# An antibody Fv against a TIGR03792 family protein

A tryptophan on one of the target's helices, together with a leucine and a phenylalanine from a strand, forms a hydrophobic patch in a site otherwise rich in charged side chains. The target is a TIGR03792 family protein from an unclassified Synechococcus, and the binder is an antibody Fv. Every structure and change in binding described here is predicted, not measured.

Target sequence: MSDQPIAIEHLCFRVPPGGQRAFVLQDEQVWGPALHQQPGFLGKEVWLDAEDPELVHLIIRWASHAAWKAFPSEQAEALDRQMRPFYVRLEQAREYQLWQPDLLGEGQA

Starting Fv: VH: QVQLVQSGAEVKKPGSSVKVSCKASGYTFTEHDISWVRQAPGQGLEWIGGINPNNDKPNYNAKFQGRVTITVDKSTTTAYMELSSLRSEDTAVYFCARERTVVYRSVMDVWGQGTTVTVSS VL: DIQMTQSPSSLSASVGDRVTITCKASQSISDFLAWYQQKPGKAPKFLIYAADKRASGVPDRFSGSGSGTDFTLTISSLQPEDFATYFCQQSYSSPYTFGQGTKLEIK

Predicted starting complex, target first:
């Protein structure tokens, strides 16, 4: 199967006070269909920050880093333009590689 | 056709304030944040802060917090940056720039011509 | 704050040369890196976003690479108009920060 590790995209958005629900609903409406159709998209979770109520975290799984980078830039820009009224700024973004016990054993069947 | 035009050069005394304007044209003003960046003589670039015109929420580099105010006037498609308690080390060229966000990667794709602010006694 | 350190601070090269400028982040910034070109007395000009994607109208001789902490801008065959100062910039977290610049001079 794939020799590439699953990539994790972590986005941390600051939203207007009390705007968490509006941000999440807009994200589902705007990004949901586009991500569902993108090859290599594996899923997304939304985390509400336990300490700072203005922070919303998106945790997005991709089949590989390459699959993530293949998302069309012009489409992403247009989708983000629809999101822009719902967040103040992106506070932080991080990448992770999912630990996969069989990654070094690419010969398994 | 996208253009940012800034106000003219300023000479200021220490302790005073300066307010620089940035008139935007050629695009829908609310679709892009405006950033402010300065460059001291012979130096690199320093981000001061920016503002989201959709919700009027500025964000500031902590270095300038308490001395800087960034605002927009949507009716005139103009952004403003005011820096108070000026010191000689605030002497710089001040740029406004339009932010473009591509998959959450913010870049400054169009820049104003710069406004020279000189702080001297 | 995320520090961005460029290498070299300056270099001399001839028209037609291939040059490489590096940028190192003090922590991982994924591919949230942009490159700008600035000529004396002018505003910076946007060249590269997302570490490796050229802005519209930027010649093919400009290419970017890298992810995480280490990034490279390459100019494959220098032209007379490419002599300028180059800056990297991270948009990973606030405040946005720039490298100190790399001045590219004609030899």

Binder residues carry HC or LC for the heavy or light chain, and residues without a prefix belong to the target. Numbering is sequential along each chain.

At the start, HC Tyr104 occupies the patch formed by Leu11, Phe13, Trp31 and Leu90. CDR-H2 follows the target from Arg84 to Arg89, while CDR-L1 and CDR-L3 meet the strand that continues to Glu95. Each trial modifies the incumbent, the best design so far.

## Trial 1: HC Asn54Ser

HC Asn54Ser is expected to make little difference, so the starting design remains the incumbent. Either side chain at this CDR-H2 position rests against Pro85, which suggests that the contact does not need an amide. Nearby, HC Asn55 gains a hydrogen bond to the Pro85 backbone, while HC Arg105 approaches the similarly charged Lys69.

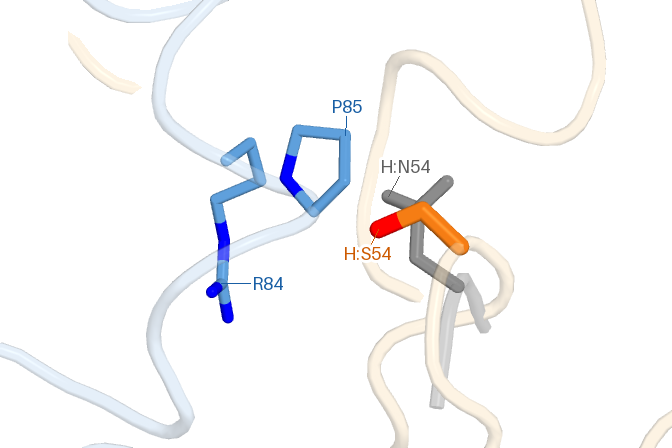
HC Asn54Ser beside Arg84 and Pro85, with the old side chain gray, the new one orange and target residues blue. Each close-up shows one of several predicted models, with close polar atoms joined by dashes; some don't hold up in repeat predictions, and the text doesn't count them.

## Trial 2: LC Tyr92Pro

Predicted binding stays about level with LC Tyr92Pro, which is not kept. In CDR-L3, the tyrosine lies against Ala93 and Arg94 and hydrogen-bonds to their backbone. Proline touches Gln92 and Ala93 without those bonds, and the salt bridge from HC Glu31 to Arg81 also disappears. Shedding the bulky ring may offset these losses.

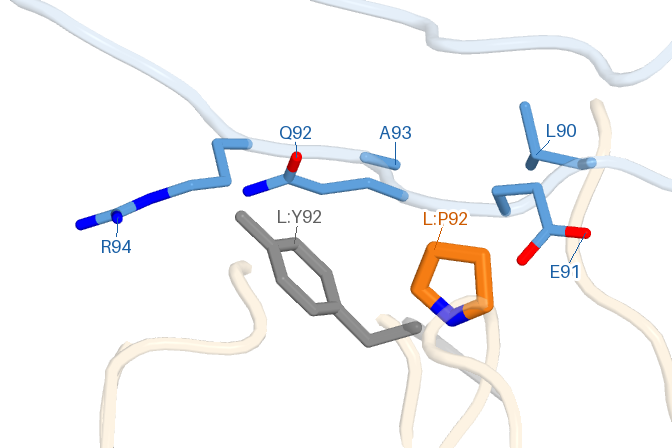
LC Tyr92Pro along the target strand from Leu90 to Arg94.

## Trial 3: LC Tyr92Asn

LC Tyr92Asn is expected to help greatly and becomes the incumbent. Like proline, asparagine contacts Gln92 and Ala93, but it also retains hydrogen bonding to the Ala93 backbone. A plausible reading is that this strand suits a compact residue that can still satisfy its backbone polar groups. The gain comes even though HC Tyr104 loses contact with Asp80.

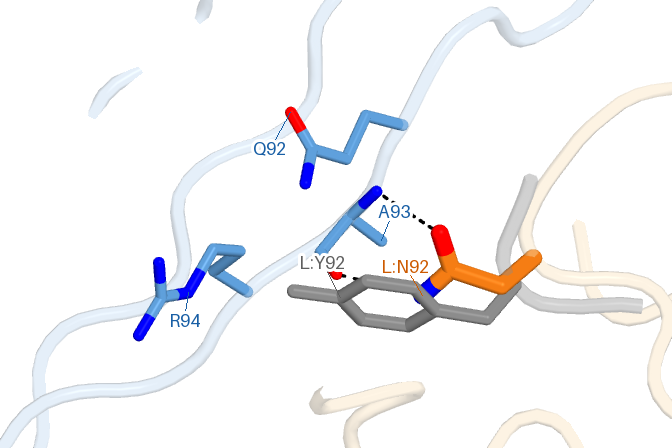
LC Tyr92Asn with target Gln92, Ala93 and Arg94.

## Trial 4: HC Arg100Asp

Reversing a CDR-H3 charge with HC Arg100Asp is expected to hurt, and the incumbent stands. Arginine forms a salt bridge with Glu77, whereas aspartate finds no lasting partner. A short acidic side chain is probably a poor match for a helix bearing Glu77 and Asp80. Among other shifts, HC Glu31 and HC Asn52 lose packing against Arg81 and Arg84, respectively.

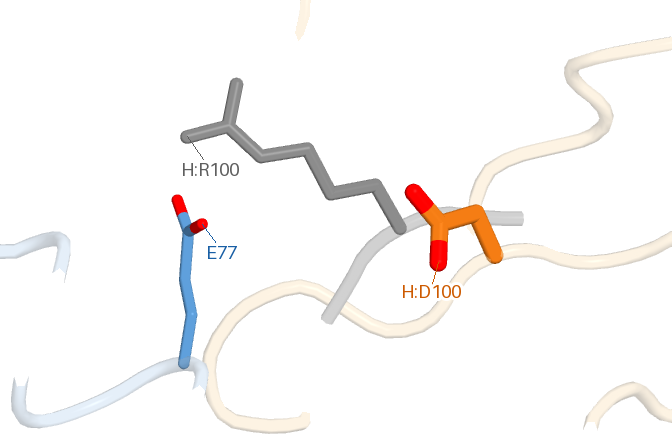
HC Arg100Asp and target Glu77.

## Trial 5: LC Ser93Asn

LC Ser93Asn is expected to hurt and is set aside. The CDR-L3 serine only grazes Leu90 and Glu91, while asparagine settles against Gln92. Nothing in these contacts explains the decline.

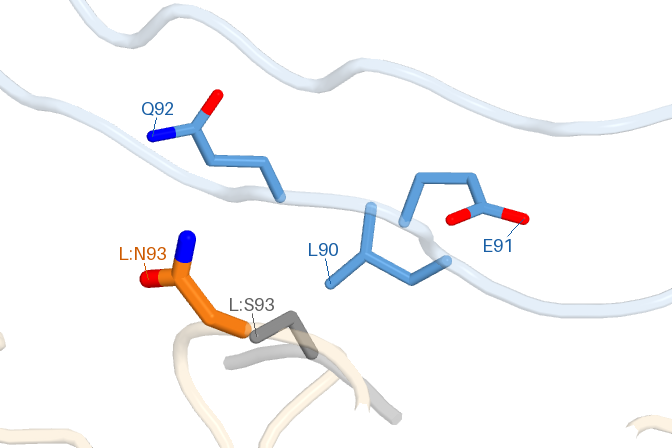
LC Ser93Asn near target Leu90, Glu91 and Gln92.

## Trial 6: HC Lys57Gln

The CDR-H2 substitution HC Lys57Gln is expected to help, and it joins LC Asn92 in the incumbent. Lysine makes only glancing contact with Val88, but glutamine lies against both Val88 and Pro16. These nonpolar residues may accommodate a neutral amide more readily than a charged group, which is costly to shield from water.

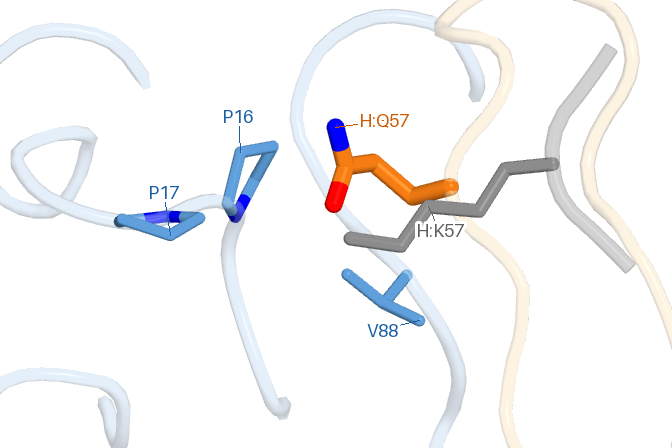
HC Lys57Gln with target Pro16, Pro17 and Val88.

## Trial 7: HC Asn55Phe

No clear change is expected from HC Asn55Phe, so asparagine stays. Its hydrogen bonds to the backbone of Pro85 and Tyr87 give way to a ring spread across Pro16, Pro85 and Val88. HC Asn52 also switches its backbone bonding from Arg84 and Tyr87 to Val88. The added nonpolar contact appears to roughly repay the lost polar interactions.

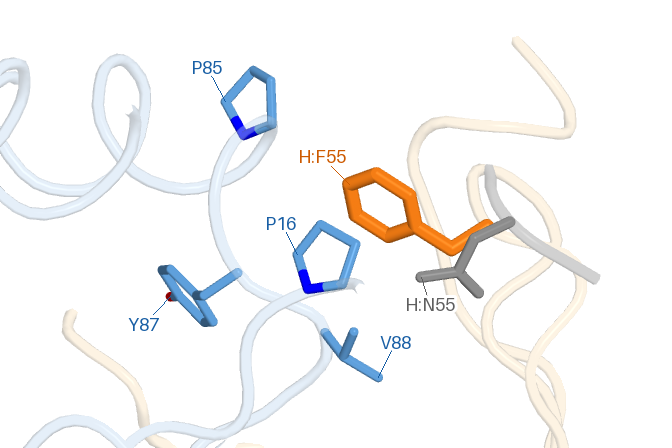
HC Asn55Phe near target Pro16, Pro85, Tyr87 and Val88, with the old binder superimposed on the new pose.

## Trial 8: HC Asp33Glu + HC Asn55Gln

Together, HC Asp33Glu + HC Asn55Gln are expected to hurt badly, and neither is kept. Each lengthens a side chain by a methylene. In CDR-H1, glutamate preserves the salt bridge to Arg84. The glutamine reaches Pro16 and Val88 and still bonds to the Pro85 backbone, but no longer to that of Tyr87.

Elsewhere, HC Gln57 loses Pro16, and HC Tyr104 exchanges Leu90 for Trp31. The extra length may disturb a closely spaced set of contacts, although the cost cannot be assigned to either substitution.

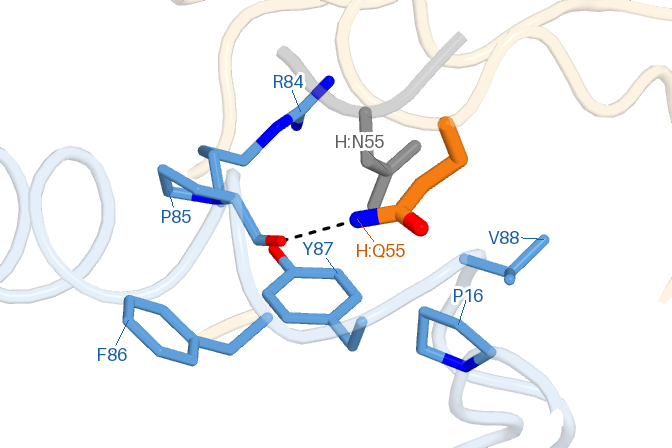
HC Asn55Gln with target Pro16 and the segment from Arg84 to Val88.

## Trial 9: HC Gln57Tyr + LC Ser93Tyr

The pair HC Gln57Tyr + LC Ser93Tyr is expected to hurt, leaving the incumbent in place. HC Tyr57 adds Pro17 to the existing contacts with Pro16 and Val88. LC Tyr93 leans on Gln92 and Arg94, where serine only brushes Glu91 and Gln92. The broader contact does not account for the poorer result, and either ring could be responsible.

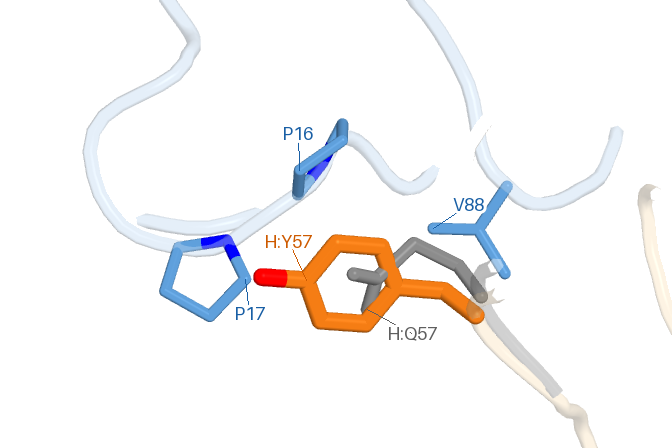
HC Gln57Tyr beside target Pro16, Pro17 and Val88.

## Trial 10: HC Val102Leu + HC Arg105Trp

In CDR-H3, HC Val102Leu + HC Arg105Trp is expected to hurt and is dropped. Leucine meets Glu77 just as valine does. Tryptophan removes a positive charge near Lys69 but scarcely reaches that residue. Any relief from repulsion seems to be outweighed, perhaps by the difficulty of fitting bulkier side chains that gain no new partner.

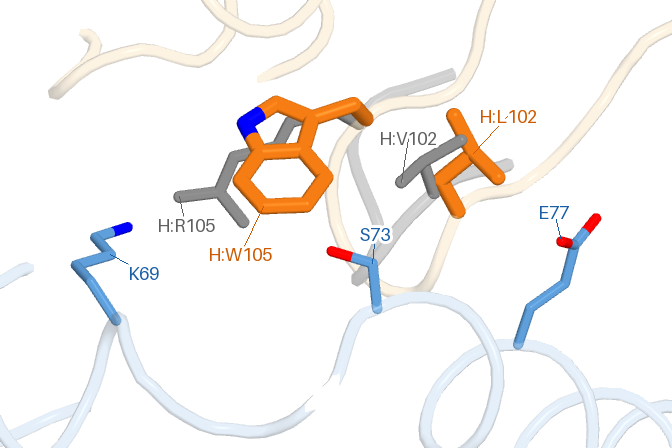
HC Val102Leu + HC Arg105Trp with target Lys69, Ser73 and Glu77.

## Trial 11: LC Ser30Ile

LC Ser30Ile is expected neither to help nor to hurt, and the incumbent is unchanged. This CDR-L1 position trades a hydrogen bond to Glu95 for packing along Ala93, Arg94 and Glu95. The two ways of meeting the strand appear to be of similar value.

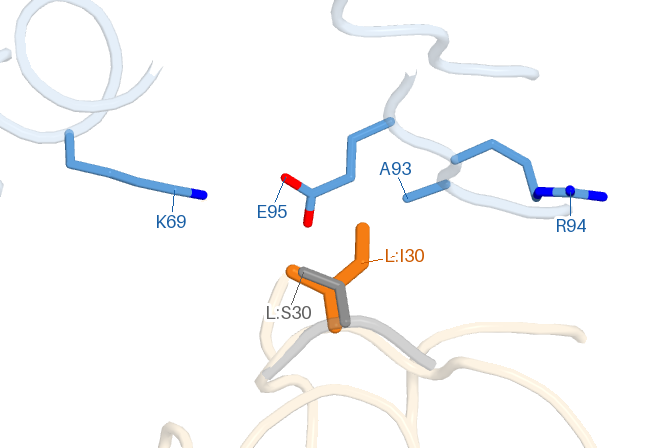
LC Ser30Ile with target Lys69, Ala93, Arg94 and Glu95.

## Trial 12: LC Ser30Ile + LC Ser93Thr

Combining LC Ser30Ile + LC Ser93Thr is expected to help, and both enter the incumbent. Isoleucine again replaces the Glu95 hydrogen bond with contact from Ala93 to Glu95. Threonine turns a faint touch on Glu91 and Gln92 into firmer contact with Gln92.

Since isoleucine alone is neutral, threonine seems to make the difference, though it may need isoleucine alongside it. Reaching Gln92 cannot be the whole reason, because asparagine and tyrosine also do so in poorer designs. Threonine's small, branched shape and retained hydroxyl may be what suit this spot.

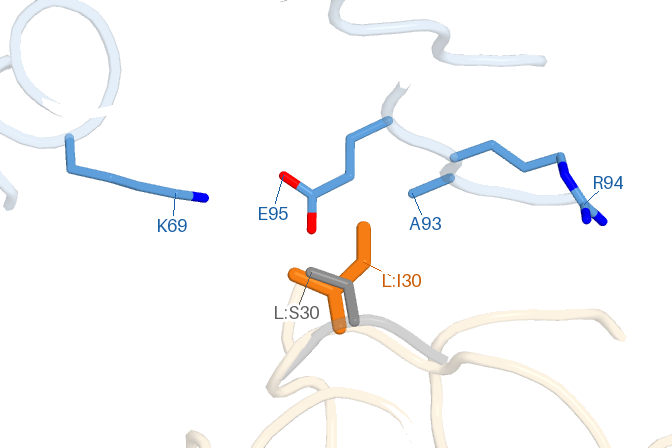
LC Ser30Ile, one substitution of the pair, near target Lys69 and Ala93 to Glu95.

## Trial 13: HC Gln57Glu + LC Thr93Ser

HC Gln57Glu + LC Thr93Ser is expected to hurt, so glutamine and threonine remain. Glutamate keeps the contacts with Pro16 and Val88 but puts a charge beside them, while serine returns to skimming Glu91 and Gln92. LC Phe32 gains contact with Leu90. The result fits the earlier readings of both positions without separating their effects.

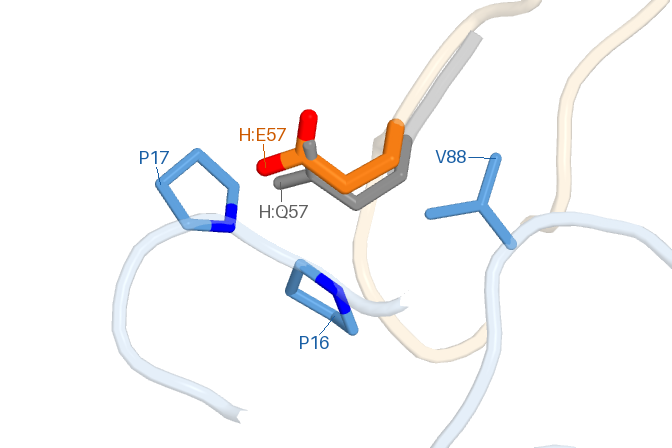
HC Gln57Glu near target Pro16, Pro17 and Val88.

## Trial 14: HC Val102His + LC Asn92Phe

Introducing HC Val102His + LC Asn92Phe is expected to hurt severely, and the incumbent holds. Where valine touches Glu77, histidine hydrogen-bonds to Asp80 and lies against Phe13 and Leu90. HC Tyr104 loses its hold on Leu11, Phe13 and Leu90. Meanwhile, LC Phe92 gives up the hydrogen bonds to the Ala93 backbone and makes only marginal contact with the strand.

Either disruption could be costly, and the salt bridges gained at Glu77 and Arg81 evidently do not compensate.

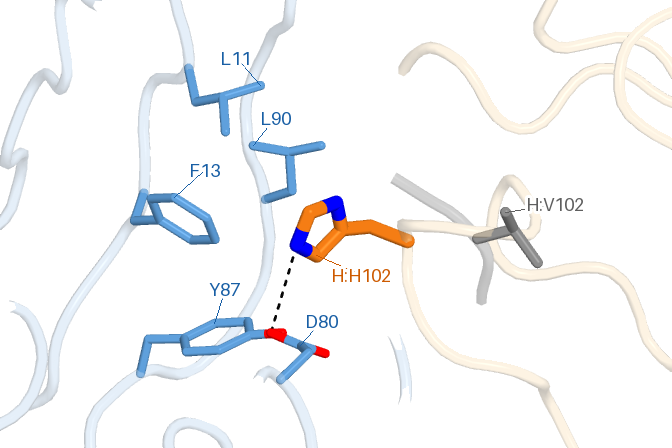
HC Val102His among target Leu11, Phe13, Asp80, Tyr87 and Leu90, with the old binder superimposed on the new pose.

## Trial 15: HC Asn52Glu

On its own, HC Asn52Glu is expected to hurt greatly, and it is discarded. Glutamate still touches Arg84 but loses the hydrogen bonds to the backbone of Arg84 and Tyr87. An amide can donate to backbone carbonyls and a carboxylate cannot, which probably explains much of the loss. The neighbouring contacts of HC Asn54 with Pro85 and HC Gln57 with Pro16 also disappear.

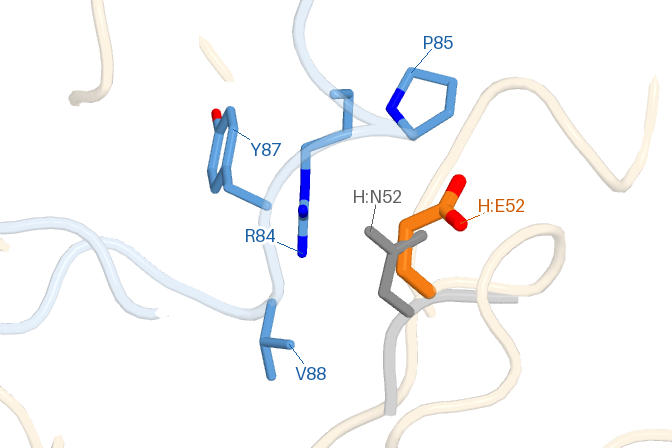
HC Asn52Glu with target Arg84, Pro85, Tyr87 and Val88.

## Trial 16: HC Asn59Ile + LC Tyr96Arg

HC Asn59Ile + LC Tyr96Arg is expected to hurt and goes no further. Both positions face Arg89. Isoleucine maintains the asparagine's contact, but LC Arg96 loses the tyrosine's packing and hydrogen bond and finds no stable replacement. Putting a positive charge in place of a partner for Arg89 is a plausible cause, though neither substitution is tested alone.

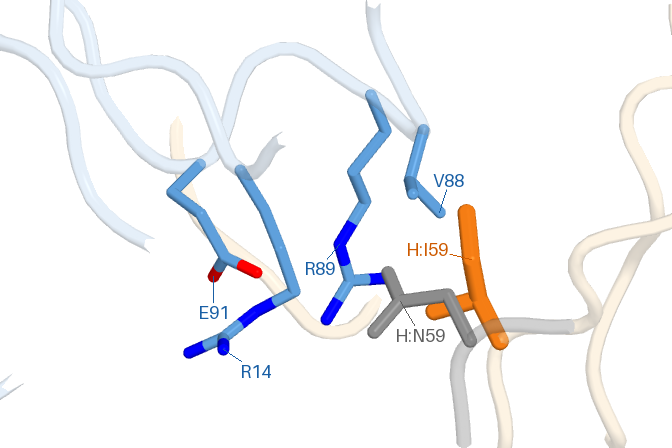
HC Asn59Ile near target Arg14, Val88, Arg89 and Glu91.

## Trial 17: HC Thr101His

With HC Thr101His, expected binding is essentially unchanged, and threonine is retained. The CDR-H3 threonine hardly reaches Glu77, whereas histidine rests on Arg84 and hydrogen-bonds to it. HC Arg100 regains its bridge to Glu77, but HC Asn52 loses packing against Arg84, so the gains and losses may cancel.

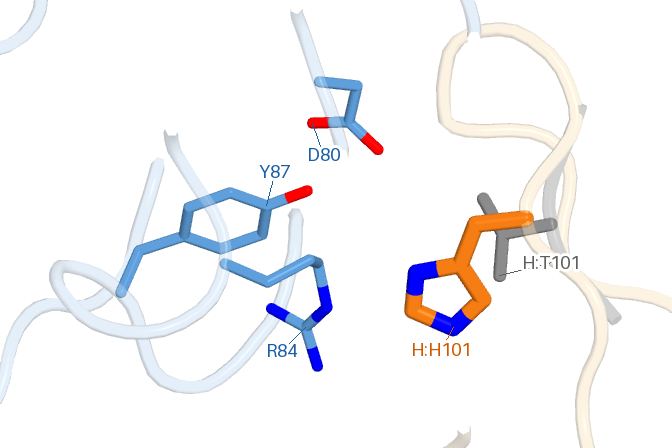
HC Thr101His with target Asp80, Arg84 and Tyr87.

## Trial 18: HC Arg100Asn + LC Ser94Glu

The combination HC Arg100Asn + LC Ser94Glu is expected to hurt a great deal and is not adopted. HC Arg100 has only slight contact with Glu77 in the incumbent, and asparagine has no persistent contact at all. LC Glu94 preserves the backbone hydrogen bond with Glu91 and adds a salt bridge to Arg89, but brings its charge close to the Glu91 carboxylate.

That repulsion may contribute, as may the loss of positive charge near Glu77 and of CDR-H2 contacts with Arg84 and Pro85. Their shares remain unresolved.

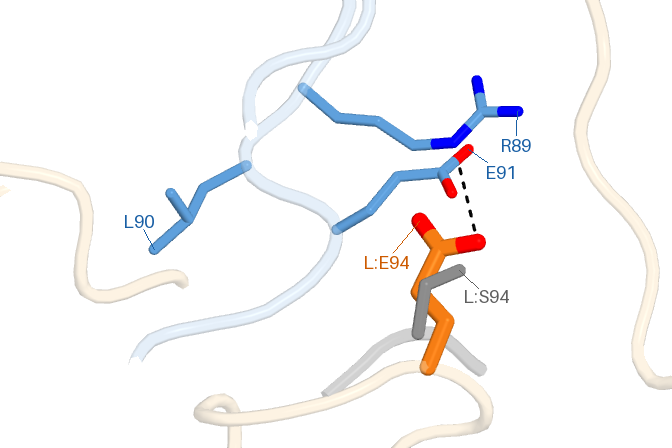
LC Ser94Glu beside target Arg89, Leu90 and Glu91.

## The resulting design

The best design overall is the incumbent from trial 12, carrying HC Lys57Gln + LC Ser30Ile + LC Tyr92Asn + LC Ser93Thr. Relative to the start, these substitutions together are expected to help greatly.

Final Fv: VH: QVQLVQSGAEVKKPGSSVKVSCKASGYTFTEHDISWVRQAPGQGLEWIGGINPNNDQPNYNAKFQGRVTITVDKSTTTAYMELSSLRSEDTAVYFCARERTVVYRSVMDVWGQGTTVTVSS VL: DIQMTQSPSSLSASVGDRVTITCKASQSIIDFLAWYQQKPGKAPKFLIYAADKRASGVPDRFSGSGSGTDFTLTISSLQPEDFATYFCQQSNTSPYTFGQGTKLEIK

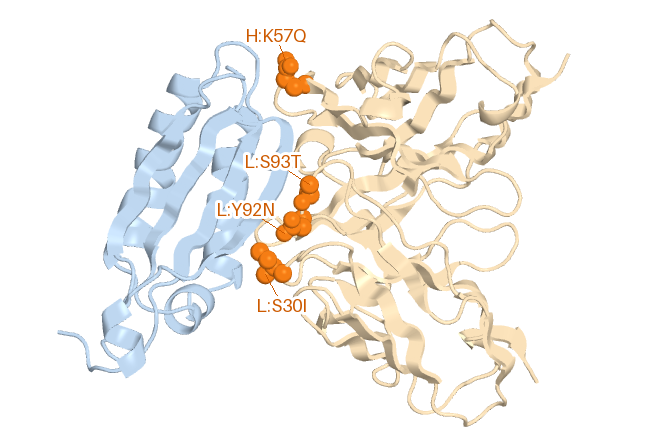
The whole final complex, with the target pale blue, the binder pale orange and side chains that differ from the start as orange spheres.

## What this target wants from a binder

The predictions favor compact amides where the target offers its backbone. The clearest cases are LC Asn92 at Ala93 and HC Asn52 at Arg84 and Tyr87. They also favor neutral glutamine at HC 57, against Pro16 and Val88, and threonine at LC 93 in the company of LC Ile30. Some variation is tolerated at HC 54, HC 55, HC 101 and LC 30.

The modelled interface also rests on the ring of HC Tyr104 in the hydrophobic patch, although that residue is never varied. Acidic HC Asp33 pairs with Arg84 and Arg89, and HC Glu99 and LC Tyr96 further engage Arg89. At HC 100, near Glu77, arginine is preferred to aspartate.

The predictions argue against acids at HC 52 and HC 100, and against asparagine at LC 93. Paired substitutions add less certain warnings about lengthening HC 33 and HC 55 together, enlarging HC 102, or placing phenylalanine at LC 92, glutamate at LC 94 or arginine at LC 96. Added contact alone is a poor guide here, and the favored substitutions are modest in size and uncharged.